Changing a minibinder against a RelE/ParE family toxin

The target was a RelE/ParE family toxin from a type II toxin-antitoxin system of Actinomycetota, and the binder was a 65-residue helical miniprotein.

Target sequence: MTYSIELTPGARRALTHDLPEAIAVACWNFISGDLAEHPYRVGSSLRDEHLGRYAARRGEFRIIYEIHDQVVVVRVVSIRHRRDVYRPR

Starting binder: QRKPKITEEDLREIIEEALQSPDPEATLRELAREAGYNPTNIDFLLLMLDRYMRRRRRRARRRAR

The predicted pose of the binder on its target:
């Protein structure tokens, strides 16, 4: 089952402006591929003020997203370029 | 349905071709559809077109003179 992708204005800005082009392309391939196909598998649920959101890390980017099962949509909330190895655990 | 990966090279090629036309957005949609990209990937290509157009305008103003 493949989810439809929705981008917030912030996520769109990241792809068109904030991220280097190579990173934006890699990020999009992840979003439209693995993320859309396996949104529960590719990331981890967040807590507290981000309850209901997920984070996924791939290469040089980190994505925060929501999964809306009723309408089969993954909403990409934000995308950030990672400058170094950030290890939350 | 498997979605094809977009490469930087393919992205540049299709966008640069679209920019040759008087209506790059409409042309990009047509070219992407003919190349077999699904609607989701076409939307991404349109986002990247906007990025290229802004970059081209900045470069033209700074380096042309």
């Amino acid at each position: 089952m493949t989810y439809s992708i929705e981008l917030t204005p912030g996520a769109r800005r990241a792809l068109t402006h904030d991220l280097p082009e190579a990173i934006a392309v890699a990020c999009w391939n992840f979003i439209s591929g693995d993320l859309a196909e396996h949104p529960y598998r590719v990331g981890s649920s967040l807590r507290d003020e981000h309850l209901g959101r997920y984070a996924a890390r791939r290469g040089e980017f980190r994505i925060i997203y929501e999964i809306h099962d009723q309408v089969v949509v993954v909403r990409v909330v934000s995308i950030r370029h990672r400058r170094d190895v950030y290890r939350p655990r | 349905q498997r979605k094809p990966k977009i490469t930087e090279e393919d992205l540049r090629e299709i966008i640069e071709e679209a920019l040759q036309s008087p209506d790059p957005e409409a042309t990009l949609r047509e070219l992407a559809r003919e190349a077999g990209y699904n609607p989701t990937n076409i939307d991404f290509l349109l986002l990247m077109l906007d990025r290229y157009m802004r970059r081209r305008r900045r470069r033209a103003r700074r380096r042309a003179r």

The site lay mainly on a helical stretch of the target, including the nonpolar L15, V25 and W28, the polar T16, N29 and S32, and the acidic E21, D34 and E37. All structures here were computed, and every statement about binding is a prediction from a modelled interface, with nothing measured. Each mutant was made from, and compared with, the best design up to that point, called the working design.

The first mutant changed F to L at position 44 and Y to F at position 52, both in the binder's third helix. F44 had rested on the target's L15, V25 and W28, and Y52 had hydrogen-bonded to its E21. The pair made for a far worse predicted binder and was dropped. The mutant could not be placed reliably on the target. A smaller nonpolar side chain, the missing hydroxyl, or both may have been responsible.

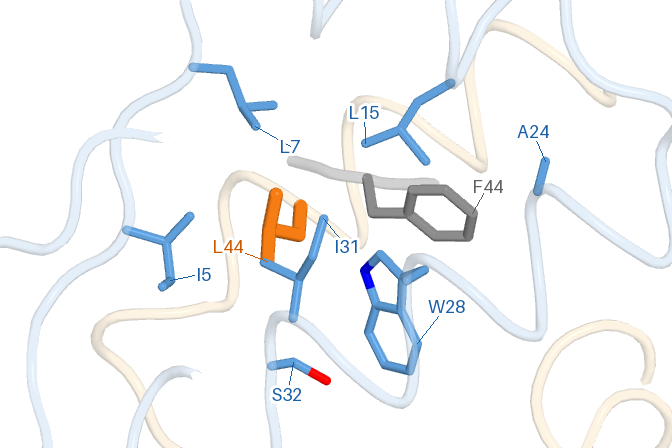
F to L at position 44 near target L15, A24 and W28, with the old side chain gray, the new one orange and target residues blue. Only one of the repeated predictions is pictured each time, with dashes for its possible hydrogen bonds; the description keeps to bonds found in a majority of the models.

The next mutant changed K to Y at position 5, I to V at 6, E to L at 8 and T to V at 40. K5 and the backbone of I6 had met the target's N29, E8 had sat by its A22 and E21, and T40 had touched its W28. Predicted binding was enhanced, and this became the working design. Y5 and V6 held on to N29, V6 added V25, L8 lay against E21 and A22, and V40 stayed on W28. Binder L11 also reached E21, while R51 and R55 lost contact with it. Removing an acid from beside E21 plausibly relieved repulsion, though no change was tested alone.

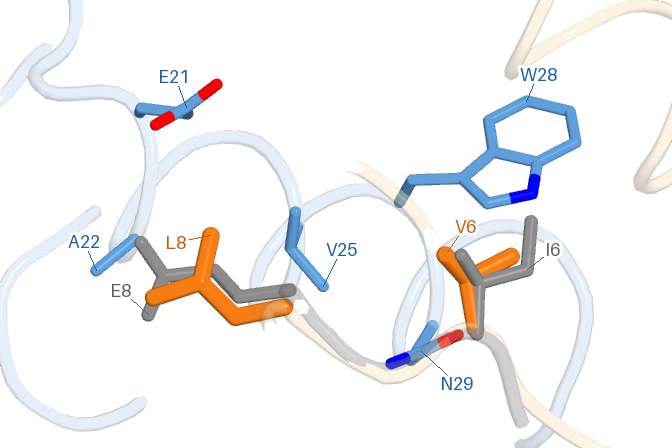
E to L at position 8 and I to V at 6, with target E21, A22, V25 and N29.

Then came K to Q at position 3, in the binder's opening loop, and L to A at 45, in its third helix. Neither old residue had a steady target contact in the working design. The predicted outcome was an improvement, and both changes were kept. Q3 settled against the target's S32 and G33, while A45 made no contact. Binder L8 gained V25, although L11 left E21 and R51 lost a hydrogen bond to T16. A neutral amide may have suited this small polar patch better than lysine.

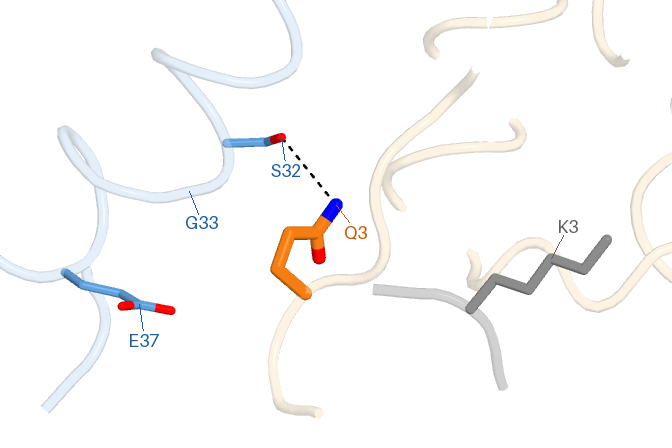
K to Q at position 3 by target S32, G33 and E37, with the old binder laid onto the new pose.

Another mutant changed L to A at position 28, in the second helix, and P to R at 39, in the third. Neither residue had steadily touched the target. The model gave a large loss in affinity, and the mutant was set aside. The new residues made no contacts either, so any explanation was indirect. Leucine often supports a helical core, and proline can help start a helix.

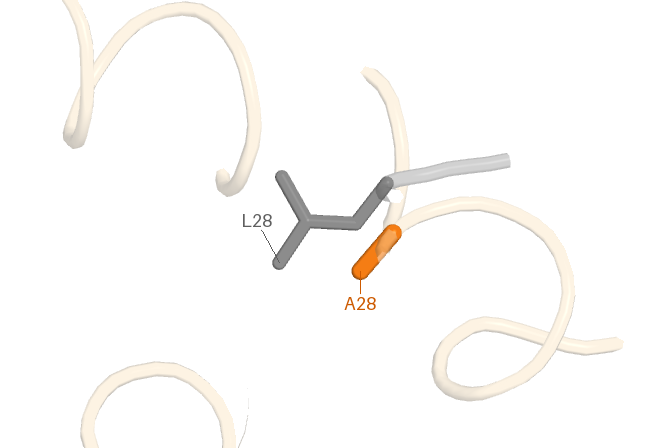
L to A at position 28, with no target residue close enough to draw.

Next were R to I at position 2, Q to H at 3, L to D at 8 and F to Y at 44. R2 had lacked a steady partner, Q3 had met the target's S32 and G33, L8 its E21, A22 and V25, and F44 its V25 and W28. With these changes the binder was expected to bind far less tightly, and they were discarded. No dependable complex emerged. Returning an acid to the neighborhood of E21 and pushing a hydroxyl into a nonpolar patch were both plausible costs.

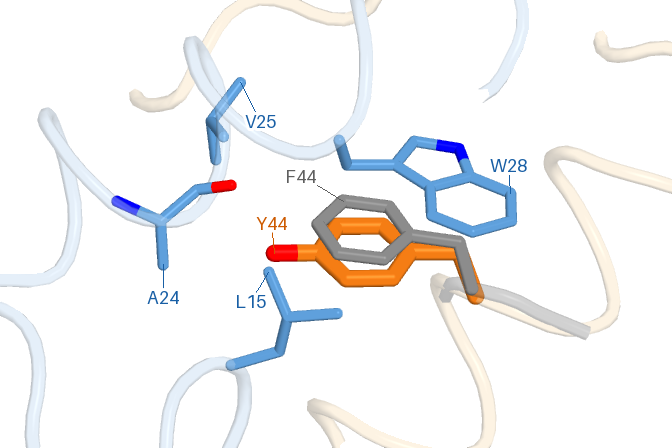
F to Y at position 44, with target L15, A24, V25 and W28.

L to A at position 28 was tried again, now with A to R at 60, late in the third helix. Both positions had lacked steady target contacts. The predicted verdict was a large loss, so the working design stood. Neither new residue reached the target, but binder Q3 slipped off S32 and L8 off V25. Two large losses sharing one change suggested that L28 supported the binder's fold, without proving it.

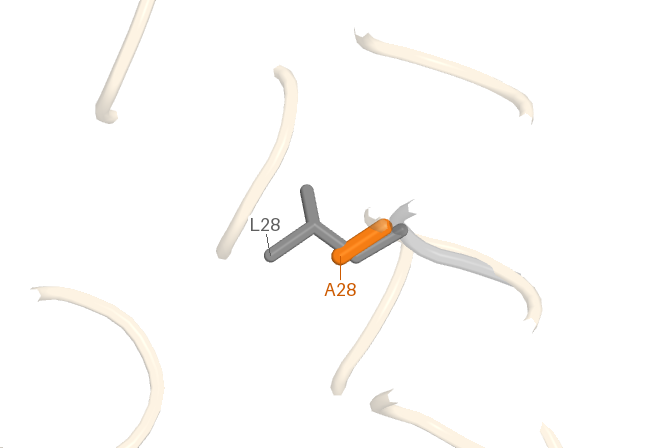
L to A at position 28, with no target residue in drawing range.

The following mutant changed E to R at position 9, in the first helix, and A to R at 64, near the binder's end. Neither had engaged the target. These made for an essentially unchanged predicted binder and were not adopted. Both arginines also lacked partners, so extra positive charge away from the interface seemed to offer little.

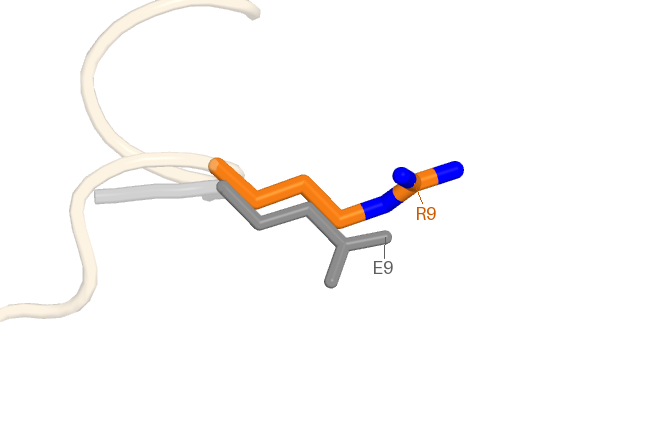
E to R at position 9, with no target residue near enough to show.

T to S at position 7 was then combined with P to R at 39. Loop residue T7 had grazed the target's V25, and P39 had no steady contact. Predicted binding was diminished, and the pair was dropped. Neither S7 nor R39 held a target contact, leaving the loss largely unexplained, although arginine at 39 had now appeared in two losing mutants.

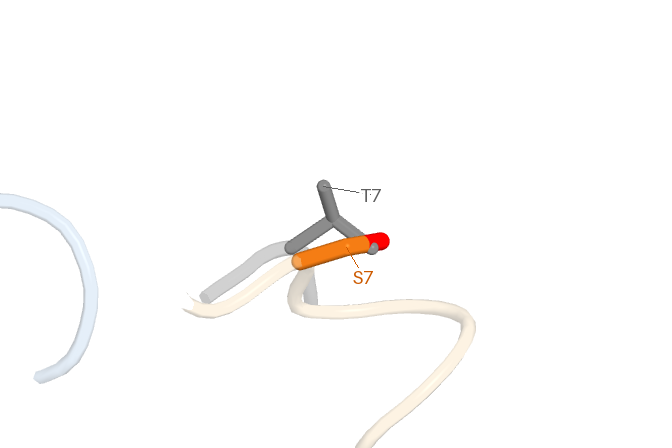
T to S at position 7, with no target residue close enough to draw.

A further mutant changed Q to K at position 3, P to T at 4, Y to E at 5 and Y to R at 52. Q3 had touched the target's S32 and G33, P4 nothing steadily, Y5 its N29 and Y52 its E21. The computed outcome was a loss, and none was kept. K3 lost its partners, T4 only brushed S32, E5 stayed on N29, and binder L8 left V25. R52 formed a salt bridge with E21, which apparently could not make up for the packing lost.

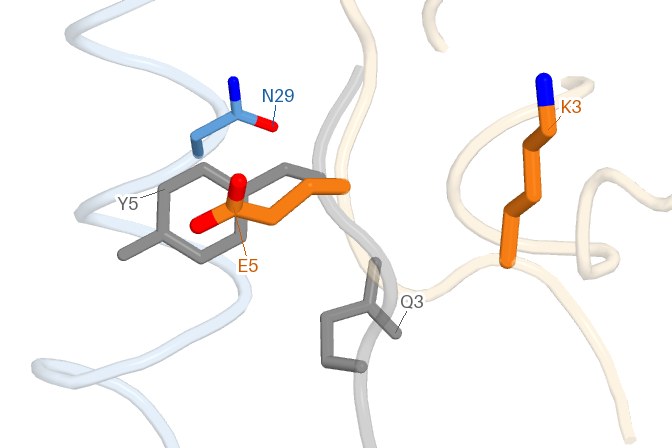
Q to K at position 3 and Y to E at 5 near target N29, with the old binder laid onto the new pose.

T to S at position 7 returned, alongside N to T at 38, in the loop before the third helix. T7 had only skimmed the target's V25, and N38 had no steady partner. The model gave a gain in affinity, making this the working design. Neither new residue held a target contact. However, binder R2 gained contact with G33 and a salt bridge to E37, and Q3 formed a backbone hydrogen bond with S32, while V6 left V25. The opening loop had probably settled differently. Since serine at 7 had also appeared in a loss, its own contribution was unclear.

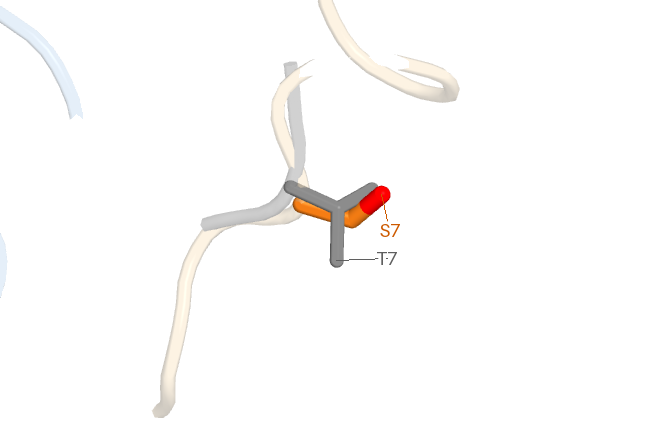
T to S at position 7, with no target residue in drawing range.

Next, Y became F at position 5 and V became S at 40. Y5 had lain against the target's N29, and V40 against its W28. The mutant was expected to bind less tightly and was not kept. Both contacts survived, and binder V6 and F44 gained V25 and L15 respectively, but R2 left G33 and Q3 lost its backbone bond to S32. Serine offered the tryptophan less nonpolar surface, and the loop may have missed the tyrosine hydroxyl.

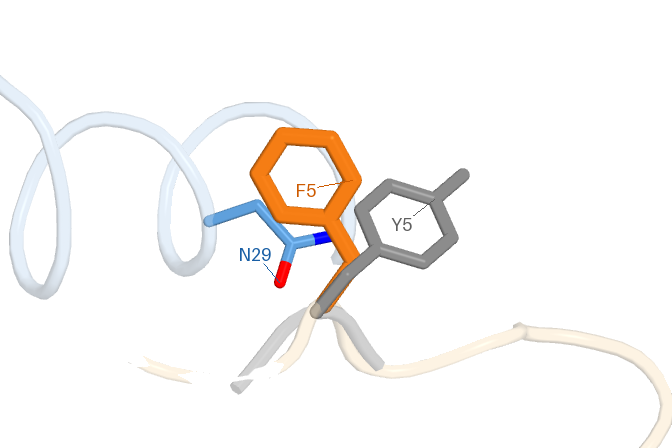
Y to F at position 5, beside target N29.

Another mutant changed R to K at position 2, P to M at 4, R to I at 12 and F to R at 44. Binder R2 had formed salt bridges with the target's D34 and E37, P4 had brushed N29, R12 had paired with E21, and F44 had covered V25 and W28. The predicted verdict was a large loss, and the mutant was rejected. Its placement was uncertain. Removing a partner of E21 and putting a charge on the nonpolar patch could each have hurt.

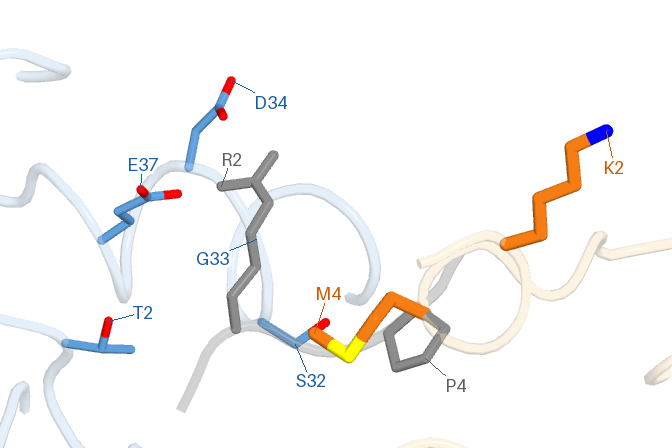
R to K at position 2 and P to M at 4 near target G33, D34 and E37, with the mutant laid onto the earlier pose.

Then L became H at position 47 and R became L at 51, both in the third helix. Each had touched the target's T16, and R51 had also met E21 and hydrogen-bonded to the backbone of L15 and L19. The changes made for a far worse predicted binder and were dropped. The model found no convincing docked arrangement. A leucine side chain cannot donate hydrogen bonds, which may have cost the binder an anchor.

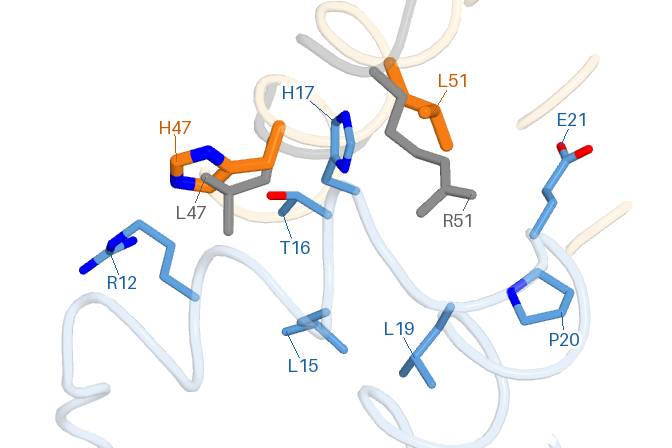
R to L at position 51 and L to H at 47, with target L15, T16, L19 and E21.

R to L at position 51 was also paired with L to Y at 47, replacing the same two neighbors of the target's T16. Predicted binding was greatly diminished, and the working design remained. Y47 touched the target's R12 and T16, but L51 merely grazed T16, without arginine's hydrogen bonds. Binder M48 left A24, and Q3 lost its backbone bond to S32. This again pointed to R51, although a ring at 47 may have contributed.

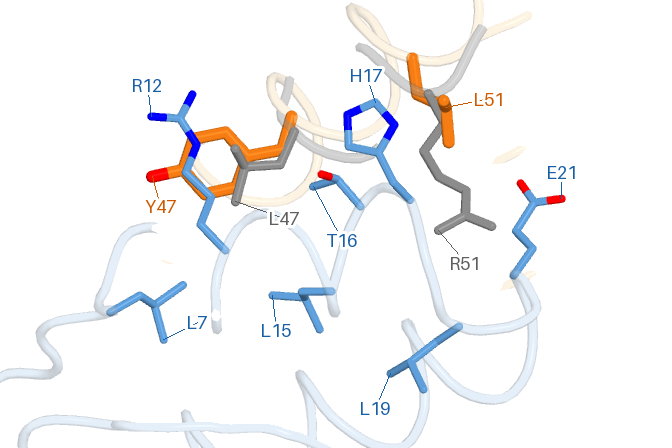
R to L at position 51 and L to Y at 47, with target R12, L15, T16 and L19.

The next changes were F to V at position 44 and L to F at 47, where the old residues had met the target's V25 and W28, and its T16, respectively. The computed outcome was a large loss, and both were discarded. No trustworthy pose was obtained. Valine was probably too short to fill the space of F44, and phenylalanine may have been awkward at 47.

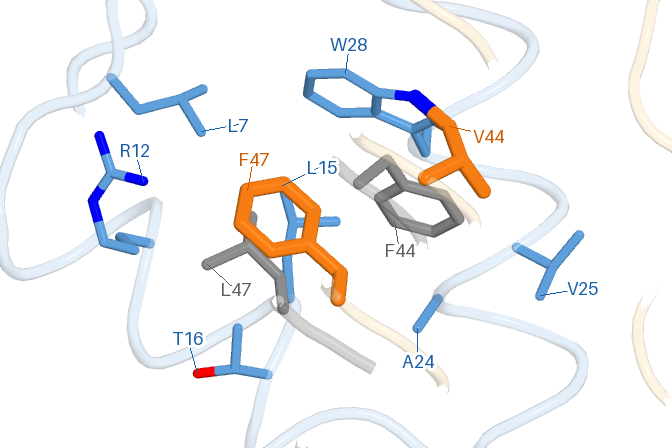
L to F at position 47 and F to V at 44, with target T16, V25 and W28.

Another mutant changed R to P at position 2, L to P at 11, D to Q at 50 and Y to W at 52. R2 had paired with the target's D34 and E37, L11 and D50 had lightly touched V25 and T16 respectively, and Y52 had hydrogen-bonded to E21. The model gave a large loss in affinity, so nothing was carried forward. The binding position was unresolved. Proline could have disrupted the first helix, and the salt-bridging arginine and the tyrosine hydroxyl were gone too.

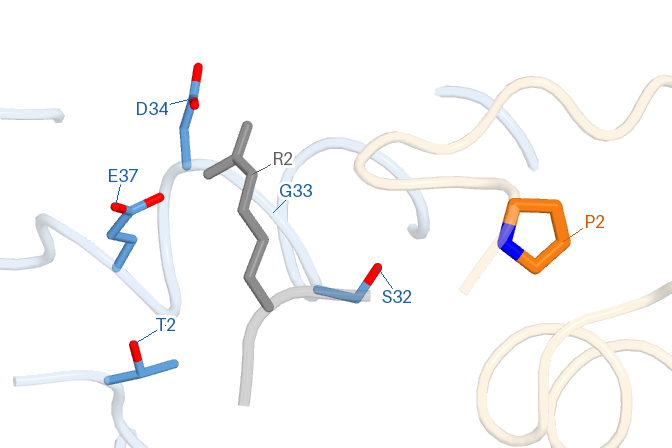
R to P at position 2 near target D34 and E37, with the mutant laid onto the earlier pose.

Then came Y to L at position 5, R to N at 12, F to S at 44 and M to E at 48. These residues had met, in order, the target's N29, its E21, its V25 and W28, and its E21 and A24. The binder was expected to bind far less tightly, and the changes were dropped. It could not be docked with confidence. The surroundings of E21 had lost a positive charge and gained a negative one, while serine likely left the nonpolar patch uncovered.

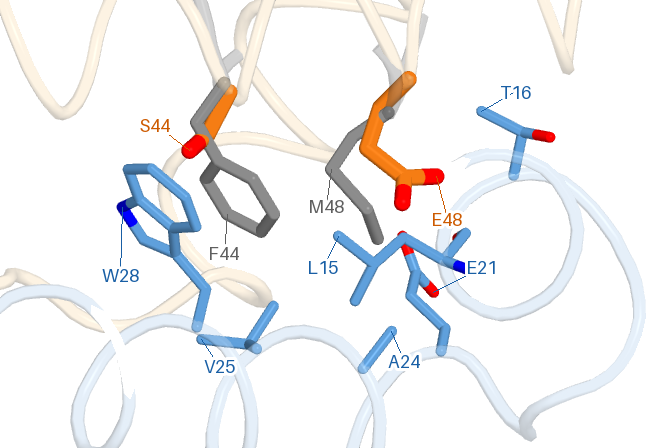
M to E at position 48 and F to S at 44 near target E21, A24, V25 and W28, with the mutant laid onto the earlier pose.

Q to T at position 3 was tried with L to F at 47. Q3 had made a backbone hydrogen bond with the target's S32, and L47 had rested on T16. The predicted verdict was a large loss, and the mutant was not kept. F47 reached the target's L7, R12 and T16, and binder V6 regained V25, but T3 held no contact and R2 lost G33 and E37. The wider contacts apparently did not compensate for the loosened loop.

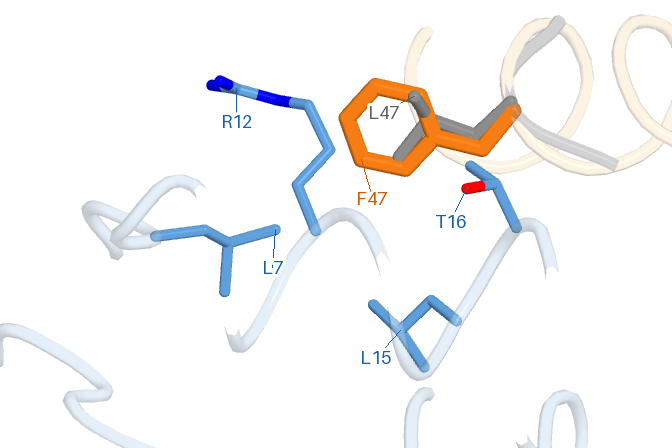
L to F at position 47, with target L7, R12, L15 and T16.

The best design was therefore the one made by T to S at position 7 and N to T at 38, which also carried the earlier Q3, Y5, V6, L8, V40 and A45. It had a confidently modelled interface and was predicted to bind far better than the starting binder.

Final binder: QRQPYVSLEDLREIIEEALQSPDPEATLRELAREAGYTPVNIDFALLMLDRYMRRRRRRARRRAR

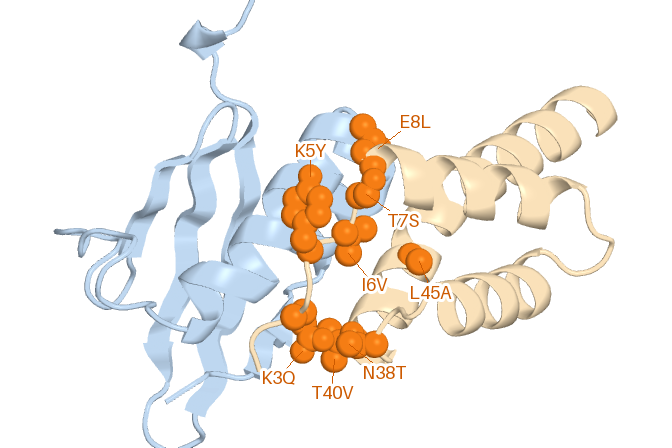
The final complex, with the target pale blue, the binder pale orange and side chains that differ from the start as orange spheres.

Because changes always came in groups, the preferences of single positions remained inferences. The predictions favored nonpolar cover for the target's V25 and W28, supplied by binder L8, V40 and especially F44, with N41 hydrogen-bonding to W28. Around the target's E21 they favored positive, hydrogen-bonding or nonpolar side chains, namely binder R12, Y52, L8 and M48. They also favored arginine at 51, bonding to the target backbone at L15 and L19, and leucine at 47 against T16. In the opening loop, they favored R2 facing the target's D34 and E37, Q3 at S32, and Y5 and V6 at N29.

The predictions argued against acids near the target's E21, any of the tested replacements for F44, rings at 47, and leucine at 51. They also suggested keeping binder L28 and P39, even though neither steadily touched the target.